The target was an ISAs1 family transposase from Streptococcus, or possibly one domain of it: LRTIDIRKSIVTIDAMGTQTAIVDTIIKGKADYCLAVKGNQETLYDDIALYFSDVNLLEELQENAQYYQTVEKSKGQIEVREYWVFSDIKWLCQNHPKWHKLRGIGMTRNTIDKDGQLSQENRYFIFSFKPDVLTFANCVRGHWQIESMHWLLADREYALVIGRCLS

The starting design was a 72-residue minibinder: NPDEEFEEFLELIQEVGELEFKNFLEHFRKKNGGANPEAEAEFRKMFEKFMEKVKEAFREQFEAELAELRLQ

The binder laid two helices across a largely hydrophobic site. Helix 1 ran from target V11 past the helical face bearing I22, T25 and I26 to W151, L153 and Y158. Helix 2 returned over target M149, I162 and R164, ending beside I4 and I6. All structures and binding outcomes described here were computed, and none was measured.

The first variant combined F28W, E65F and L66D. Binder F28 had rested on target L153, E65 had formed a salt bridge with R164 and touched L166, and L66 had covered I4. The variant was strongly disfavored by the calculation, and no reliable pose emerged. Removing an ion pair and placing a carboxylate against a hydrophobic residue were both plausible costs, though their effects could not be separated.

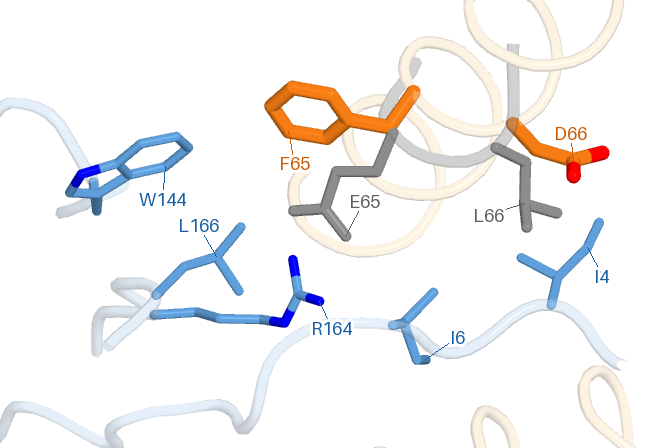
E65F and L66D, laid onto the earlier design's pose near target I4, R164 and L166, with old side chains gray, new ones orange and target residues blue. Dashes in these pictures mark polar contacts in a single prediction; the text goes by what most predictions agree on, which may be fewer bonds.

Next came H27Y, M46E and F58M. H27 had touched target M16 and hydrogen-bonded to Y158, M46 had leaned on W151, and F58 had covered I162, G163 and R164. Together they were predicted to strengthen binding, and this became the working design. Y27 lay against target L153, E46 hydrogen-bonded to W151, and M58 kept the phenylalanine's partners. A carboxylate suits the indole NH, and flexible methionine may have fitted the strand better, but no single substitution could be credited.

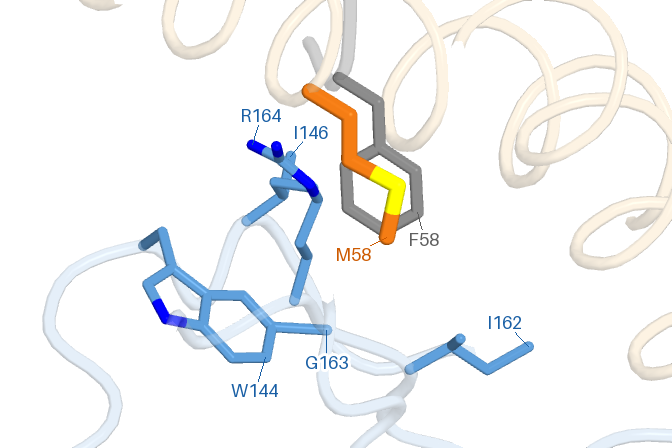
F58M beside target I162, G163 and R164.

L19V, E65H and L69I altered the leucine on target I22 and T25, the glutamate paired with R164, and the leucine on I4 and I6. A large predicted loss followed. V19 touched target A21 and I22 but not T25, H65 retained only L166, and I69 made no lasting contact. The missing salt bridge may have mattered, as may the poorer helix propensity of β-branched residues.

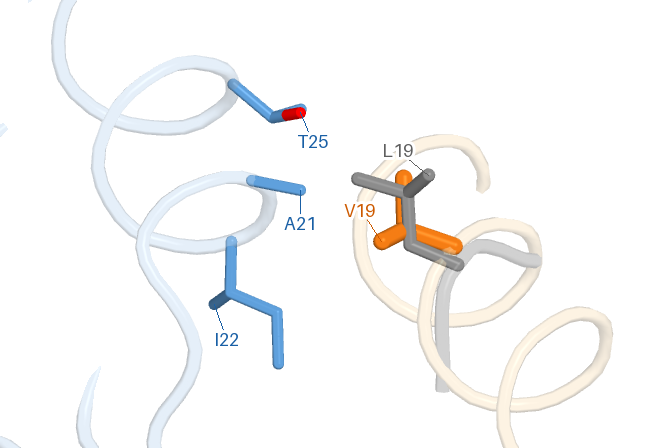
L19V against target A21, I22 and T25.

Another variant carried F24I, F43M and M58D. F24 had spanned target W151, L153 and Y158, F43 had touched W151, and M58 had lain along I162 to R164. It was predicted to bind more weakly. I24 reached only target W151, while M43 touched W151 and L153. D58 hydrogen-bonded to the R164 backbone but left I162 and G163, so reduced nonpolar coverage at positions 24 and 58 was a likely cause.

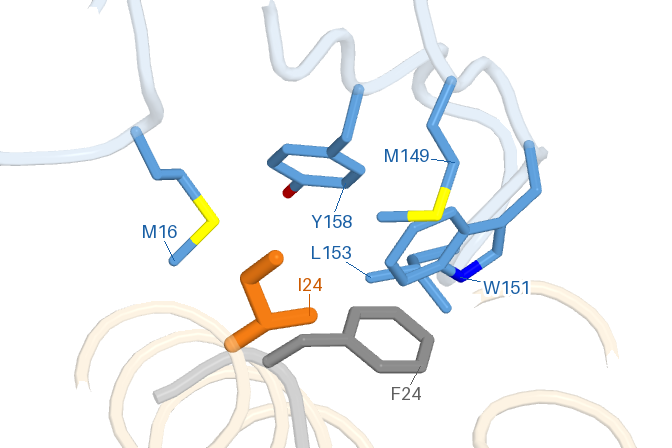
F24I near target W151, L153 and Y158.

F6W enlarged a helix 1 ring that sat against target R164. This substitution alone was predicted to weaken binding. The tryptophan kept that contact and also reached target I6, while binder F50 lost touch with E147. These contacts did not readily explain the result.

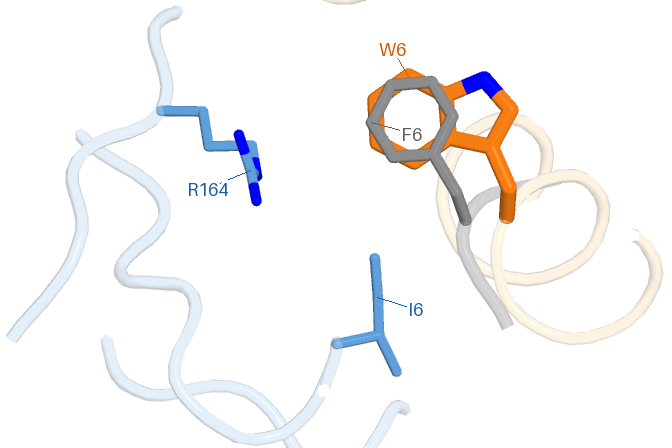
F6W next to target I6 and R164.

E20M, A57E and E65D were tried together. E20 had lain against target I22 and L160, A57 against I146, and E65 against R164 and L166. The calculation disfavored them heavily. M20 found target I13, L160 and I162, but E57 only grazed I146 and E147, and D65 no longer made the salt bridge. Aspartate, one methylene shorter, probably lacked the reach, and E57 may have been repelled by target E147.

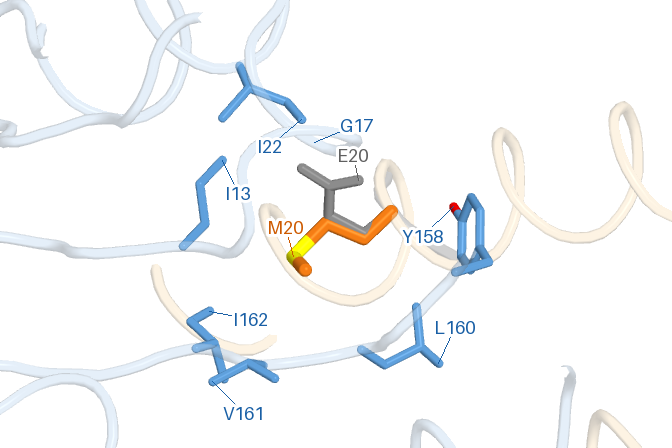
E20M among target I13, I22, L160 and I162.

In K45A, F50Y and V54A, the main interface residue was F50, which nestled among target E147, S148, M149, L160 and I162. K45 had no consistent partner, and V54 only brushed I162. Predicted binding was essentially unchanged. Y50 kept most of the packing and hydrogen-bonded to the backbone of target E147 and I162, while the alanines added nothing. The new bonds may merely have repaid the cost of desolvating the hydroxyl.

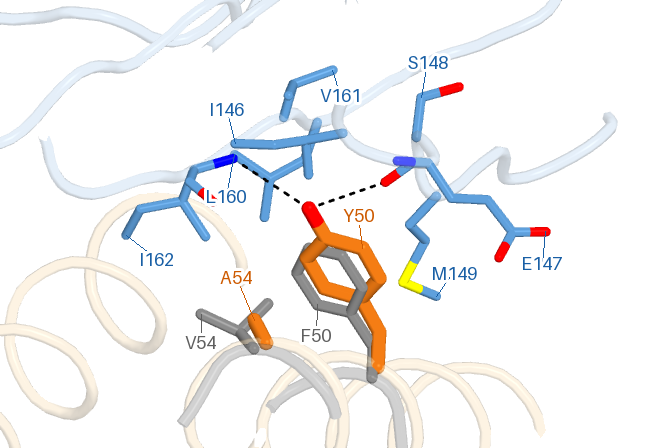
F50Y and V54A near target E147, M149, L160 and I162.

L71A trimmed a leucine near the binder's C-terminus that had no persistent contact with the target. The calculation was indifferent to it. Alanine likewise stayed clear of the target, as would fit a position outside the interface.

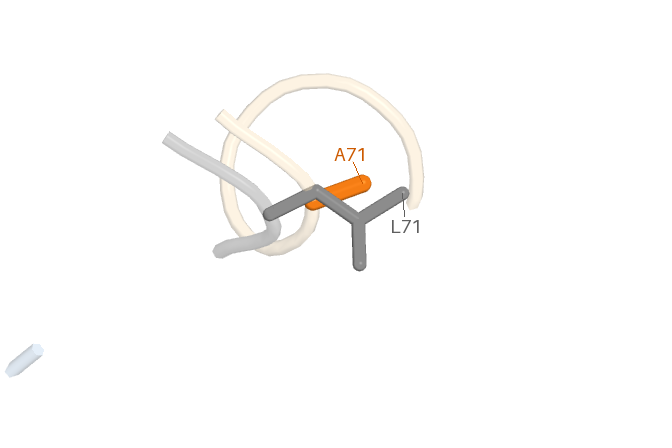
L71A, with no target residue close enough to be drawn.

F9A, F50L and L69A shrank the side chains lying, respectively, on target S9, V11 and R164, on the patch around M149 and I162, and on I4 and I6. The variant was predicted to bind far more weakly, and it could not be placed on the target with confidence. Taking an aromatic ring from each helix probably left too little complementary surface.

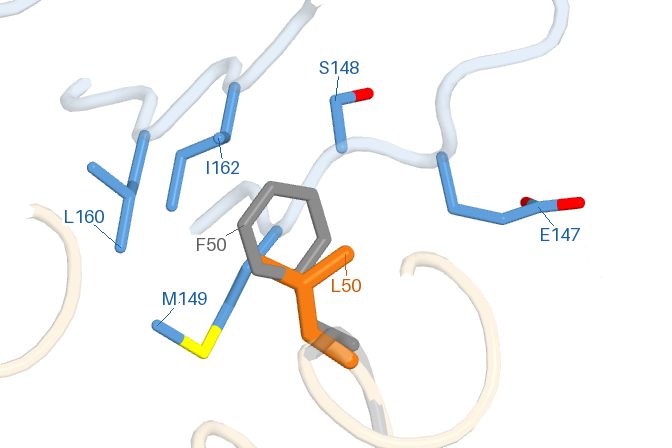
F50L near target M149, L160 and I162.

L69A was then made by itself, removing the leucine that lay on target I4 and I6. There was no appreciable predicted gain or loss. A69 scarcely reached target I4, so this peripheral packing seemed dispensable. That pointed to F9A, F50L or both as the main source of the preceding loss.

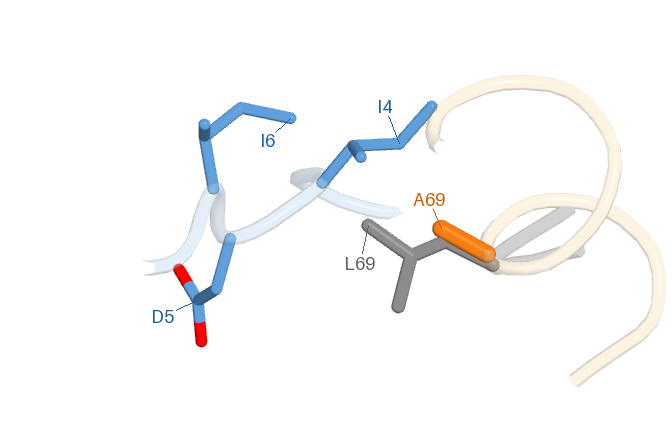
L69A beside target I4, D5 and I6.

F24W, F43M and F50Y changed the rings around target W151: F24 touched it along with L153 and Y158, F43 leaned on it, and F50 sat nearby on M149, L160 and I162. Predicted binding stayed about level. W24 covered target M16, W151 and Y158, M43 only skimmed M149, and Y50 again bonded to the target backbone. Since F43M had also accompanied the disfavored F24I and M58D, that earlier loss more likely arose at position 24 or 58.

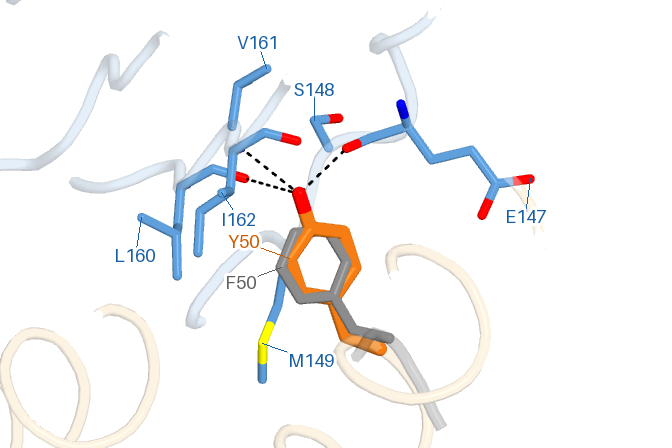
F50Y with target E147, M149, L160 and I162.

L12Q, E20D and E65P replaced the leucine on target T25, I26 and G29, the glutamate on I22 and L160, and the partner of R164. The predicted loss was severe, with no dependable pose to inspect. Glutamine brought a polar group to a mostly nonpolar face, aspartate shortened the side chain, and proline could neither pair with arginine nor sustain regular helical hydrogen bonding. Any of these might have contributed.

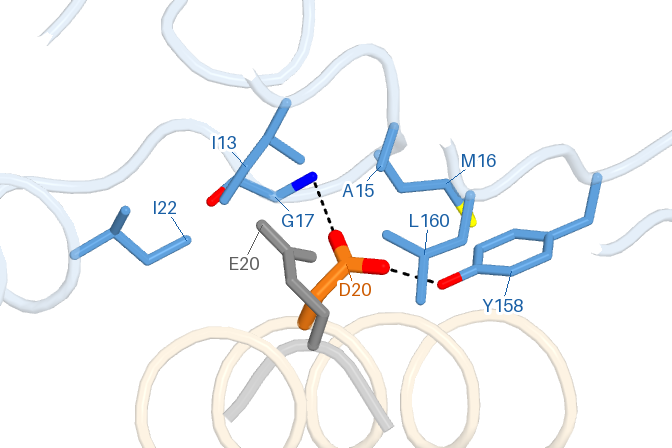
E20D near target I13, I22 and L160.

F9Y, L69K and R70M followed. F9 had rested on target S9, V11 and R164, L69 on I4 and I6, and R70 on I4. They were predicted to weaken binding sharply. Y9 kept its neighbors and added target I6, K69 held only I4, and M70 drifted from the target. Because alanine had been tolerated at 69, lost leucine packing was an unlikely explanation. A buried hydroxyl at 9 or a charge beside target I4 seemed more plausible.

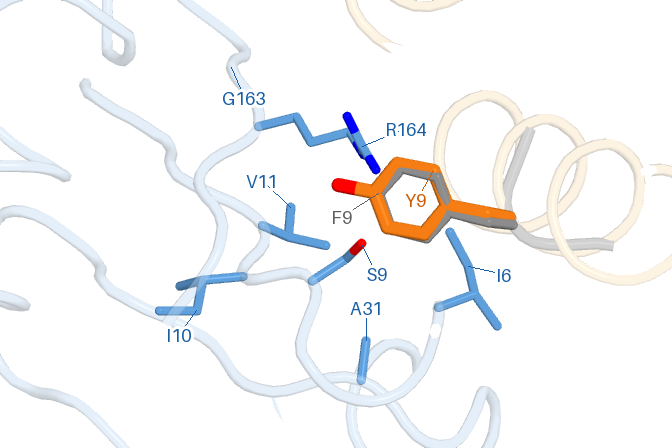
F9Y among target I6, S9, V11 and R164.

F43D put a carboxylate in place of the helix 2 ring that leaned on target W151. It was favored by the calculation and was carried into the working design. D43 formed a salt bridge with target R156, binder F47 settled onto W151, and binder F28 met R156 and Y158. The gain probably came from the new ion pair and this repacking, with a neighboring ring taking over the tryptophan contact.

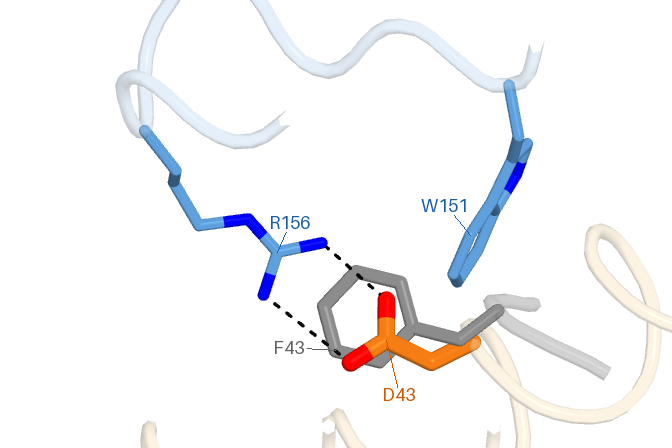
F43D beside target W151 and R156.

N23S, F50Y and M58W were made on that background. N23 had barely reached target Q19, F50 now contacted M149, H150, W151, L160 and I162, and M58 covered M149 and I162 to R164. Much weaker binding was predicted. S23 hydrogen-bonded to target Q19 and Y50 to the backbone of M149 and I162, while W58 lost M149. Tyrosine had appeared in neutral variants, so the bulky tryptophan was a reasonable suspect, although the repacked surroundings might also have suited Y50 less well.

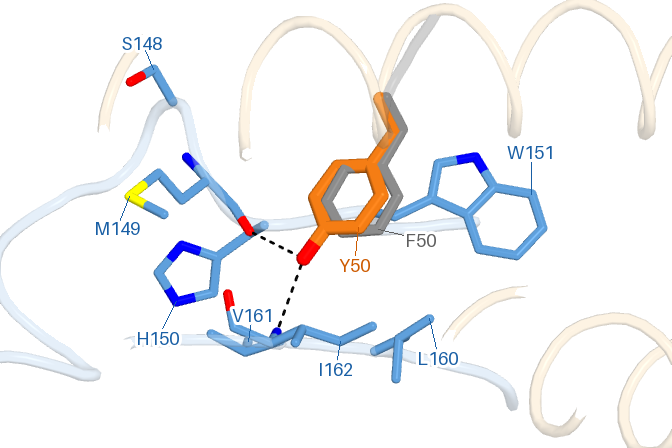
F50Y among target M149, H150, W151, L160 and I162.

L12I, Q61V and R70W changed the leucine on target T25, I26 and G29, a glutamine grazing I146, M149 and R164, and an arginine just reaching I4. The result was a large predicted loss. I12 no longer touched target I26, V61 only brushed R164, and W70 reached L1. The salt bridge between binder D43 and target R156 also disappeared, suggesting that the substitutions had shifted the pose well beyond their own positions.

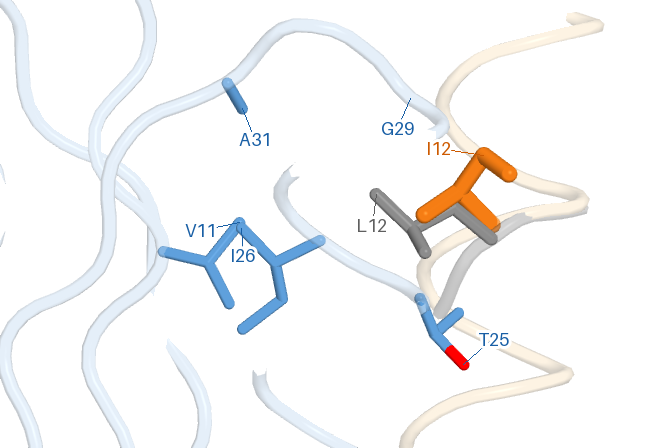
L12I against target T25, I26 and G29.

The best design overall carried H27Y, F43D, M46E and F58M. It had a confidently modelled interface and was predicted to bind far more tightly than the starting design: NPDEEFEEFLELIQEVGELEFKNFLEYFRKKNGGANPEAEAEDRKEFEKFMEKVKEAMREQFEAELAELRLQ

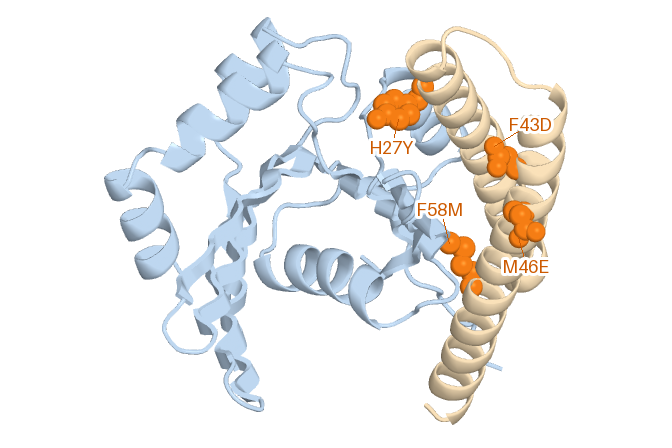
The final complex, with the target pale blue, the binder pale orange and side chains that differ from the start as orange spheres.

For this target, the predictions favored a hydrophobic interface with an acidic residue toward each end. Binder D43 paired with target R156, the only gain traced to a single substitution, and binder E65 paired with R164. Every variant that replaced E65 was strongly disfavored, though each carried other substitutions too.

Between these, the favored arrangement had F9 on target V11, L12 and L19 on the helix around T25, and E20 against I22 and L160. Aromatic binder residues at 21, 24, 27, 28 and 47 gathered around target W151 and Y158, while F50 and flexible M58 covered M149 and I162. Binder positions 69 and 71 accepted alanine.

The calculations argued against tryptophan at binder position 6. Less directly, since the substitutions came in groups, they discouraged β-branched replacements at 12, 19 and 24, altering F9, shrinking F50, and aspartate or tryptophan at 58. Added hydrogen bonds from tyrosine at 50 came with no predicted gain.